Q: What surface does this 77-residue minibinder cover on its target, a PepSY domain-containing protein?

Target: MRLIFALFSLLPLQALASADCPVYPKSEWAAEETLKKALTDEGYSIKKFKVDGNCYEMYGRNKEGKKVEIYFDTKTLAIIKAEGLKD

Starting binder: QNYEELLREFKRLERNNPKARQLLRFFERVLRRIRRRAARRGGGSGEREEIEALAEAIQFAFLAEQLRKLKKQKKQQ

Predicted starting complex, target first:
Amino acid sequence: MRLIFALFSLLPLQALASADCPVYPKSEWAAEETLKKALTDEGYSIKKFKVDGNCYEMYGRNKEGKKVEIYFDTKTLAIIKAEGLKD
Amino acid sequence: QNYEELLREFKRLERNNPKARQLLRFFERVLRRIRRRAARRGGGSGEREEIEALAEAIQFAFLAEQLRKLKKQKKQQ
């Protein structure tokens, strides 16, 4: 009996992270508080903040009160992905 | 956020620290983008302009933290 294969059907659609962020050792990550302070200084309100895969993720509102979801590189704090959300 | 003060501090450290030189060059690029954006528009253009402004503010906060780390290393002489 041989292996005949439906190999690629076993791949989970593990697009669990909503954005692709580079991987770094934790010792290289920028401080979460630096990012949070920058966001609030710009008038953003943070409703949720978490590590999502290899990204920092913020869900909240911009200074006009519009819902936003933004993903950040954990080392450089560059914006990887930003989305407006419906109220 | 005092860009002039932060820039002066990086310039002070540049002589003895290659990382400070790298960070200074990055800082000057960020400032140039901020100035170009301000000159380019008379009446903001919504989400894209706001996200770009946010990115630049975050980059400034990141640079301030990197400066703090460099100063901390200098005190360990």

A: A largely hydrophobic patch that includes target L35 and L39 on a helix, F72 on a strand, and Y44, L77 and I79 in loops. The binder lays its third helix across it. All structures and outcomes here are model predictions, with no experiment behind them.

Q: Each candidate is compared with the reference, the best binder so far. What does Q22->E/A55->G do to the starting design?

A: It is predicted to improve binding and becomes the reference. Position 22, on helix 2, has no stable contact either way. Losing the methyl at 55 loosens its own contact with target I79, but binder I51 now reaches that residue, while binder I58 and F26 gain target L39 and T76 respectively. The helix may settle closer, though neither change is tested alone.

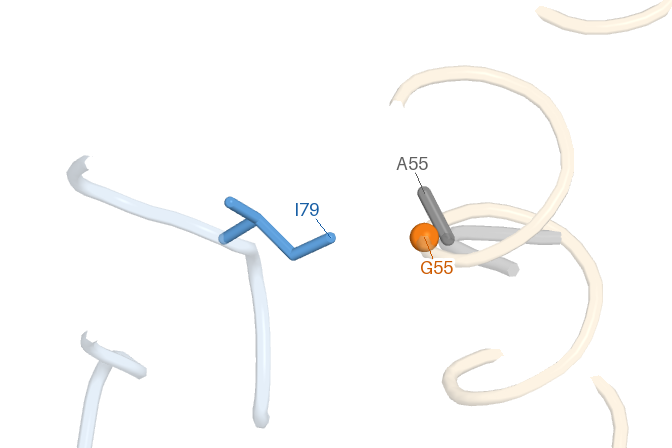
A55->G beside target I79, with the old side chain gray, the new orange and target residues blue. Each close-up shows one of several predicted models, with close polar atoms joined by dashes; the description keeps to bonds found in a majority of the models.

Q: What about E47->D/E50->N, early in helix 3?

A: Predicted binding holds level, so the reference stays. N50 gives up hydrogen bonds to target Y44 and N62, while D47 forms a salt bridge with target K66 but lies near the like-charged target E64. Gains and losses may cancel.

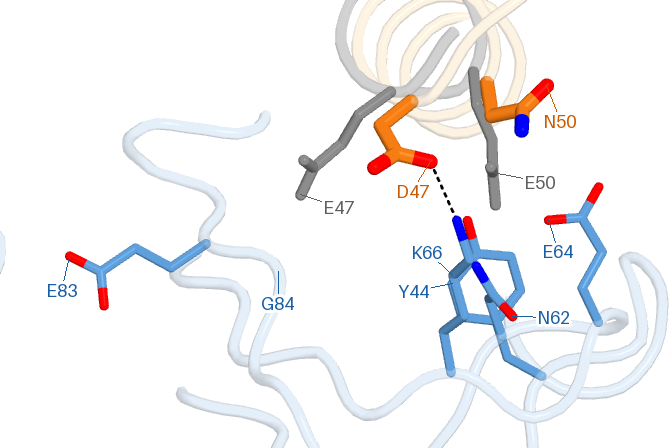
E47->D/E50->N with target Y44, N62, E64 and K66.

Q: And E50->N/A57->L?

A: Again the prediction hardly moves. Position 50 loses its hydrogen bonds, though binder E47 picks one up with target N62. Leucine at 57 rests against target E42 as alanine does, with no evident benefit from its bulk.

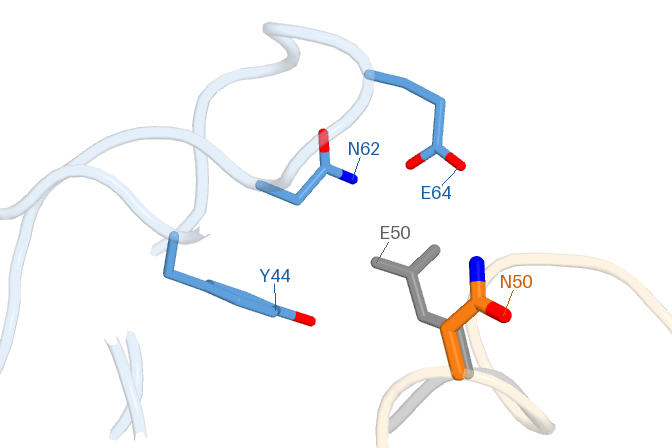
E50->N near target Y44, N62 and E64.

Q: How does E47->R/L54->A/Q59->I fare?

A: It is predicted to impair binding severely, and the binder cannot be placed reliably. In the reference, L54 nestles among target L39, E42, Y44 and I79, and binder Q59 hydrogen-bonds to the backbone of target T76. Alanine is too short for that site and isoleucine's side chain cannot make that bond, but any of the three changes may contribute.

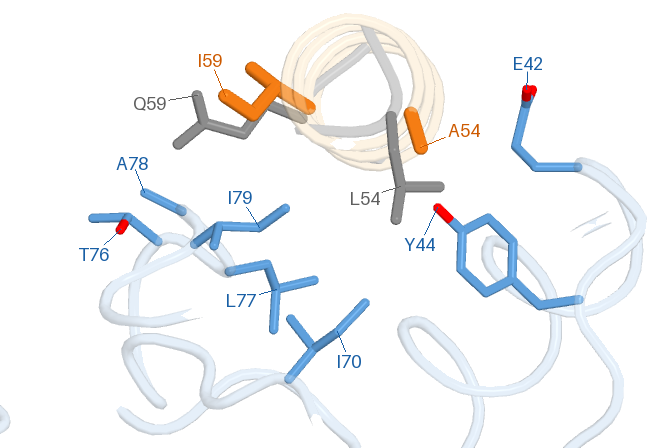
L54->A/Q59->I with target E42, Y44, T76, A78 and I79.

Q: What follows from F26->H/Q59->N/F62->S?

A: A large loss in predicted binding. H26 leaves target T76, the shorter N59 misses the backbone hydrogen bond, and serine cannot replace the ring of binder F62 against target A30 and L77. Together they probably loosen the hold on this loop region.

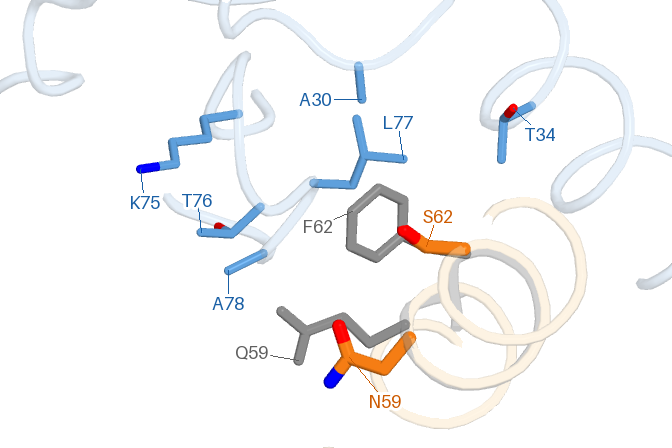
Q59->N/F62->S facing target A30, T34, T76 and L77.

Q: And L54->A/E65->P?

A: This pair is expected to impair binding greatly, and no trustworthy arrangement emerges. Binder E65 only grazes target T34, but proline could distort helix 3, compounding the loss of leucine's packing.

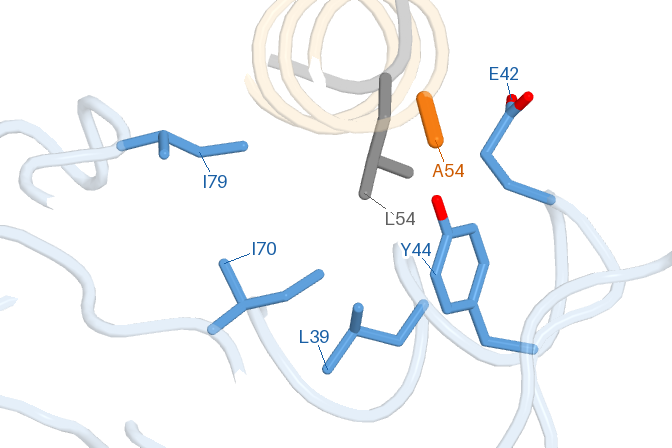
L54->A among target L39, E42, Y44 and I79.

Q: What happens with I58->W/F62->V?

A: Modelled binding falls sharply, leaving the binder's placement uncertain. Binder I58 ordinarily fits among target L35, A38, L39, F72 and L77. Tryptophan may be too large there, while valine at 62 offers less surface than phenylalanine.

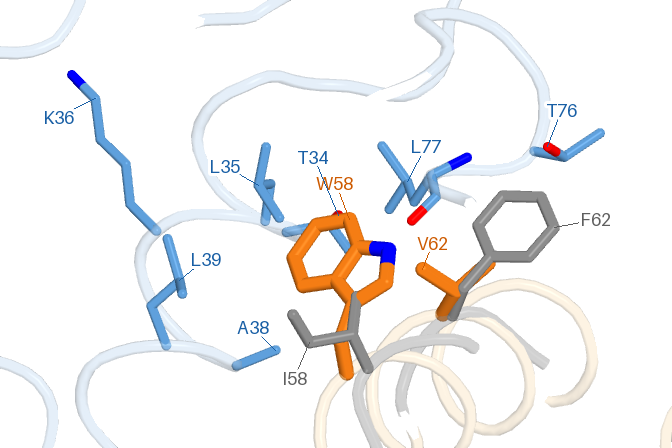
I58->W/F62->V laid onto the reference's pose, with target L35, A38, L39 and L77.

Q: How about E50->Q/L54->R/E65->I?

A: Binding is predicted to stay about the same. The binder shifts: Q50 disengages, R54 trades leucine's packing for a salt bridge with target E64, and I65 lies against target T34, K37 and A38. This alternative fit may offset the missing leucine, but it is not carried forward.

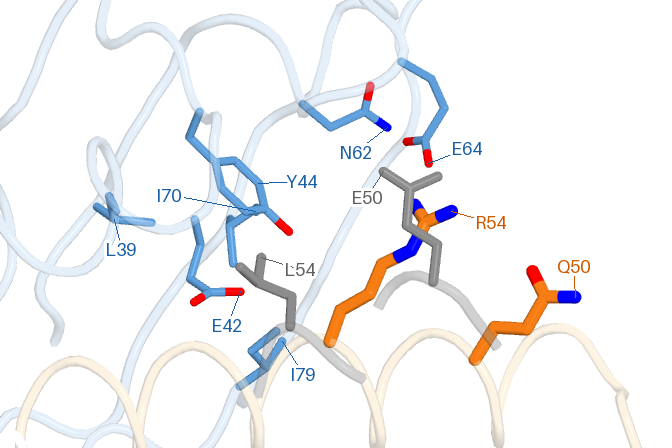
E50->Q/L54->R with target L39, Y44, N62 and E64.

Q: What does A57->G/Q59->M do?

A: It is predicted to impair binding. G57 nearly loses touch with target E42, and M59 lies along target T76, L77 and A78 without the backbone hydrogen bond. That lost bond or glycine's flexibility within a helix could be responsible.

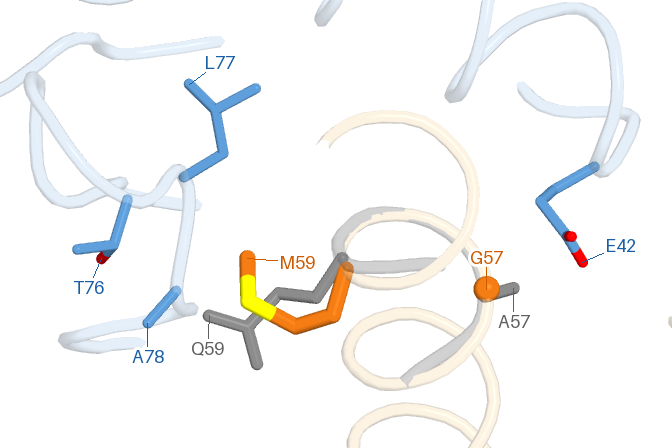
A57->G/Q59->M beside target E42, T76, L77 and A78.

Q: And L54->A/E65->S?

A: Predicted binding weakens here too. Of leucine's partners, A54 keeps only target Y44, and binder E50 loses its hydrogen bond to that tyrosine. Position 65 has little contact to lose, so the unfilled space at 54 is the likelier cause.

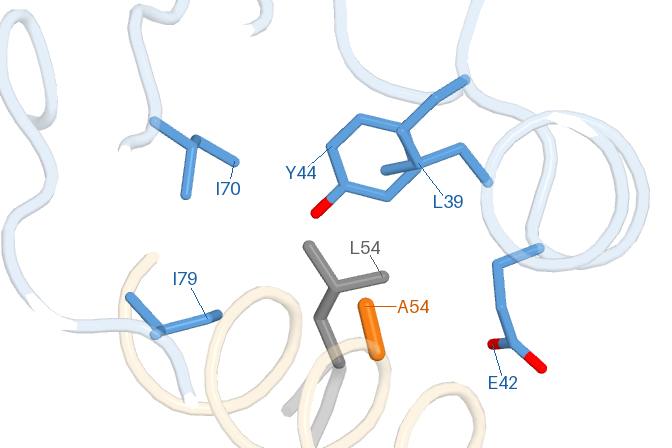
L54->A opposite target L39, E42, Y44 and I79.

Q: What of Y3->F/E22->Q/F26->K, on the first two helices?

A: The prediction is essentially unchanged. Positions 3 and 22 have no lasting target contact before or after. K26 gives up the packing against target T76, suggesting that the ring at 26 is dispensable.

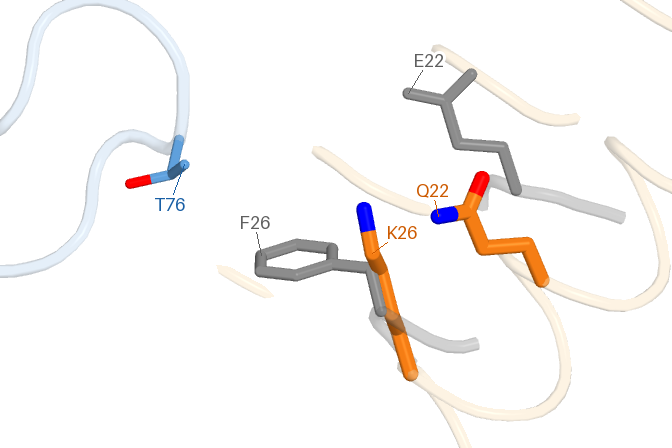
E22->Q/F26->K with target T76.

Q: And F26->H/E50->S?

A: Expected binding remains comparable. H26 lets go of target T76, and S50 makes neither of glutamate's hydrogen bonds to target Y44 and N62. The contacts do not explain why these losses cost so little.

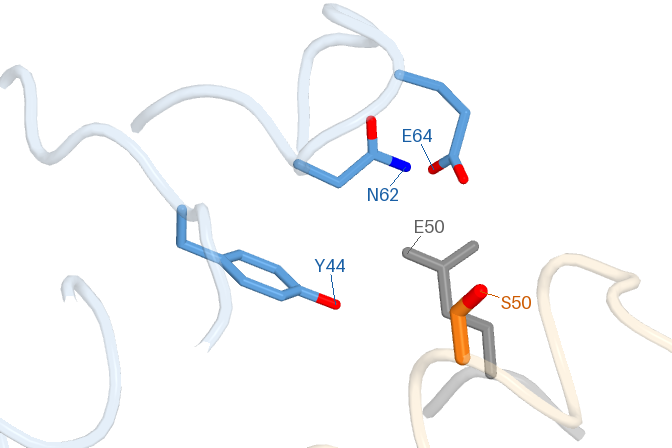
E50->S near target Y44, N62 and E64.

Q: How does F26->L/Q73->E compare?

A: This candidate is predicted to improve binding and becomes the reference. Leucine meets target T76 as phenylalanine does, and position 73, late in helix 3, has no stable contact. Those contacts leave the gain unexplained; leucine's shape or the added negative charge might help.

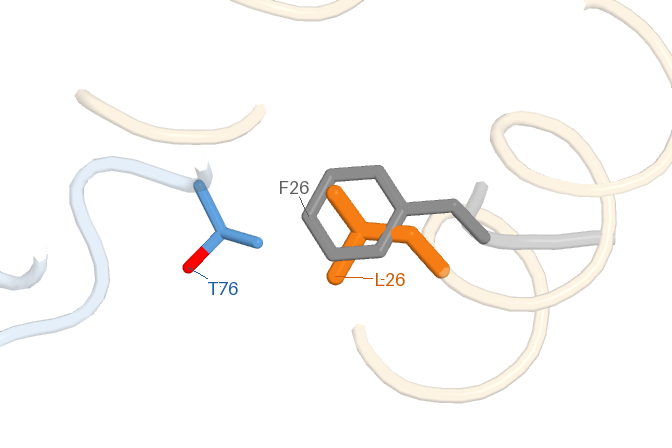
F26->L against target T76.

Q: From there, what does F27->V/Q59->I do?

A: It makes no appreciable difference to predicted binding. Position 27 stays off the interface. I59 keeps contact with target A78 but loses the bond to target T76, so that bond appears dispensable in this setting.

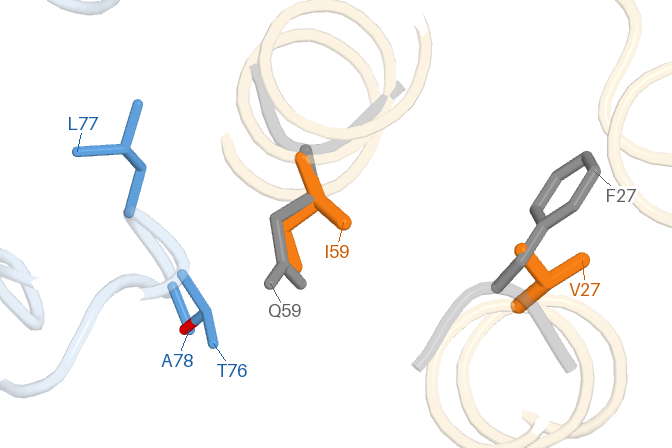
F27->V/Q59->I with target T76, L77 and A78.

Q: And E22->V/L26->Y/L54->A?

A: Together they are predicted to impair binding heavily. V22 removes a salt bridge that E22 makes with target K75 in this reference. A54 again reaches only target Y44, and binder E50 loses its hydrogen bonds. A new bond from Y26 to the backbone of target T76 apparently cannot compensate.

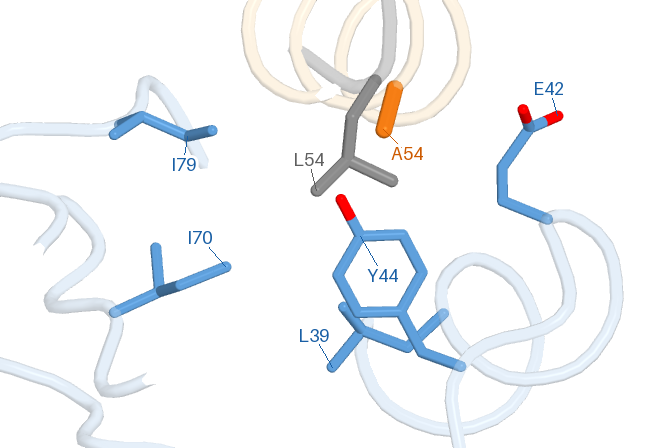
L54->A surrounded by target L39, E42, Y44 and I79.

Q: What about L26->Q/R48->E/E50->A?

A: Computed binding drops steeply. Q26 leaves target T76, A50 cannot hydrogen-bond to target Y44 or N62, and the bridge from binder E22 to target K75 disappears. Position 48 has no stable contact either way. Other candidates tolerate losses at 26 and 50, so these particular substitutions or the charge reversal at 48 may matter.

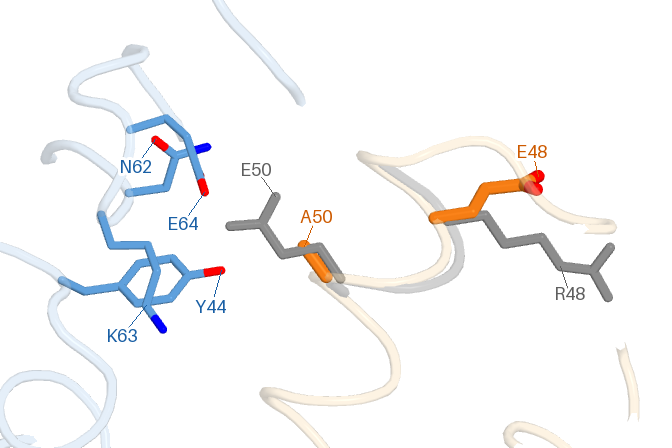
R48->E/E50->A near target Y44, N62, K63 and E64.

Q: How does E28->Q/E65->A turn out?

A: It is neutral in the prediction. Position 28 does not engage the target. A65 drops the hydrogen bond that E65 makes with target T34 in this reference, suggesting that this contact contributes little.

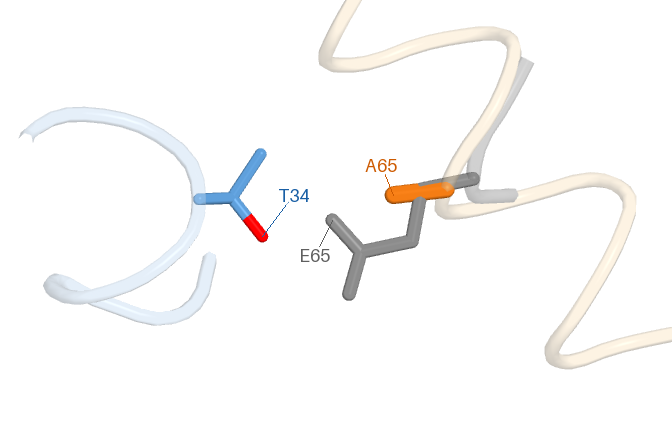
E65->A beside target T34.

Q: And F10->Y/E14->A/F62->H?

A: Binding is predicted to improve, making this the reference. Positions 10 and 14, on helix 1, stay clear of the target. H62 loses target A30 but keeps a ring against target T76 and L77 and adds a hydrogen bond to the backbone of target K75. That bond plausibly explains the gain, though the helix 1 changes could act indirectly.

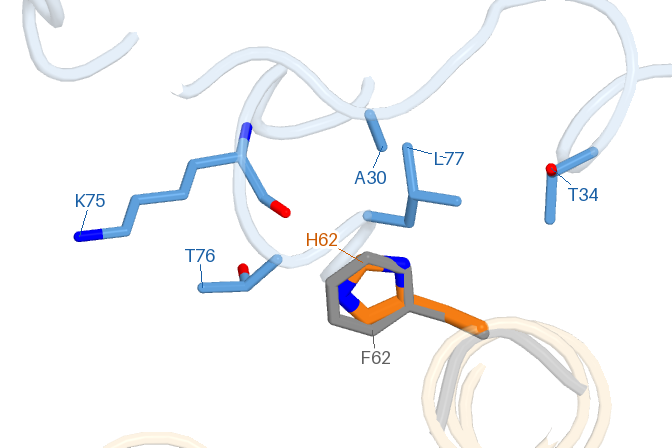
F62->H with target A30, K75, T76 and L77.

Q: What comes of E22->Y/L54->N/A57->K?

A: It is predicted to impair binding substantially. Y22 touches target K75 without the salt bridge, while K57 gains one with target E42. N54 hydrogen-bonds to target Y44 but abandons target L39 and I79, and binder I51 and I58 also lose packing. The new polar contacts seem a poor exchange for hydrophobic coverage.

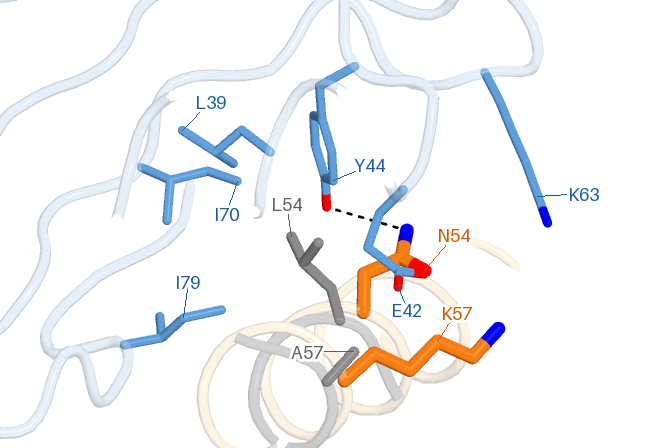
L54->N/A57->K among target L39, E42, Y44 and I79.

Q: Which design is best overall?

A: The one carrying F10->Y/E14->A/Q22->E/F26->L/A55->G/F62->H/Q73->E. It is predicted to bind far better than the start, with a confidently modelled interface.

Its sequence: QNYEELLREYKRLARNNPKARELLRLFERVLRRIRRRAARRGGGSGEREEIEALGEAIQFAHLAEQLRKLKKEKKQQ

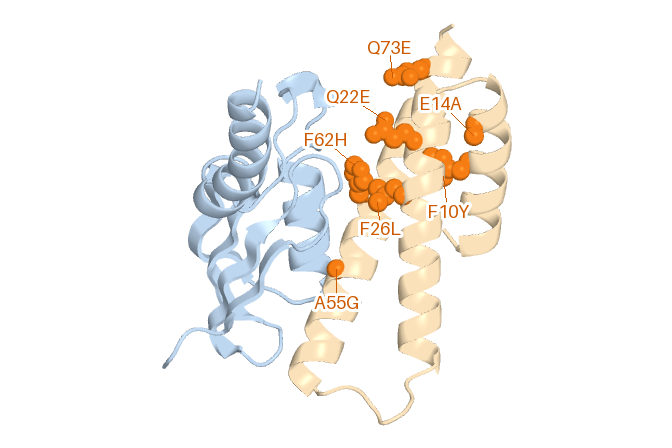
The final complex, with the target pale blue, the binder pale orange and side chains that differ from the start as orange spheres.

Q: So what does this target want from a binder?

A: The predictions favor a helix with aliphatic side chains at 51, 54 and 58, covering target L35, L39, Y44, F72, L77 and I79, with glycine accommodated at 55. Along the target loop from K75 to A78, they favor a hydrogen-bonding ring at binder 62, accompanied by leucine at 26 and an acid at 22, though none is tested alone. Binder E50 and Q59 add hydrogen bonds that are sometimes replaceable.

The clearest thing to avoid is a small or short polar residue at 54: every candidate with alanine or asparagine there loses predicted binding, and arginine is tolerated only in a shifted pose with other changes. On thinner evidence, the predictions also disfavor tryptophan at 58, serine or valine at 62, glycine at 57 and proline at 65.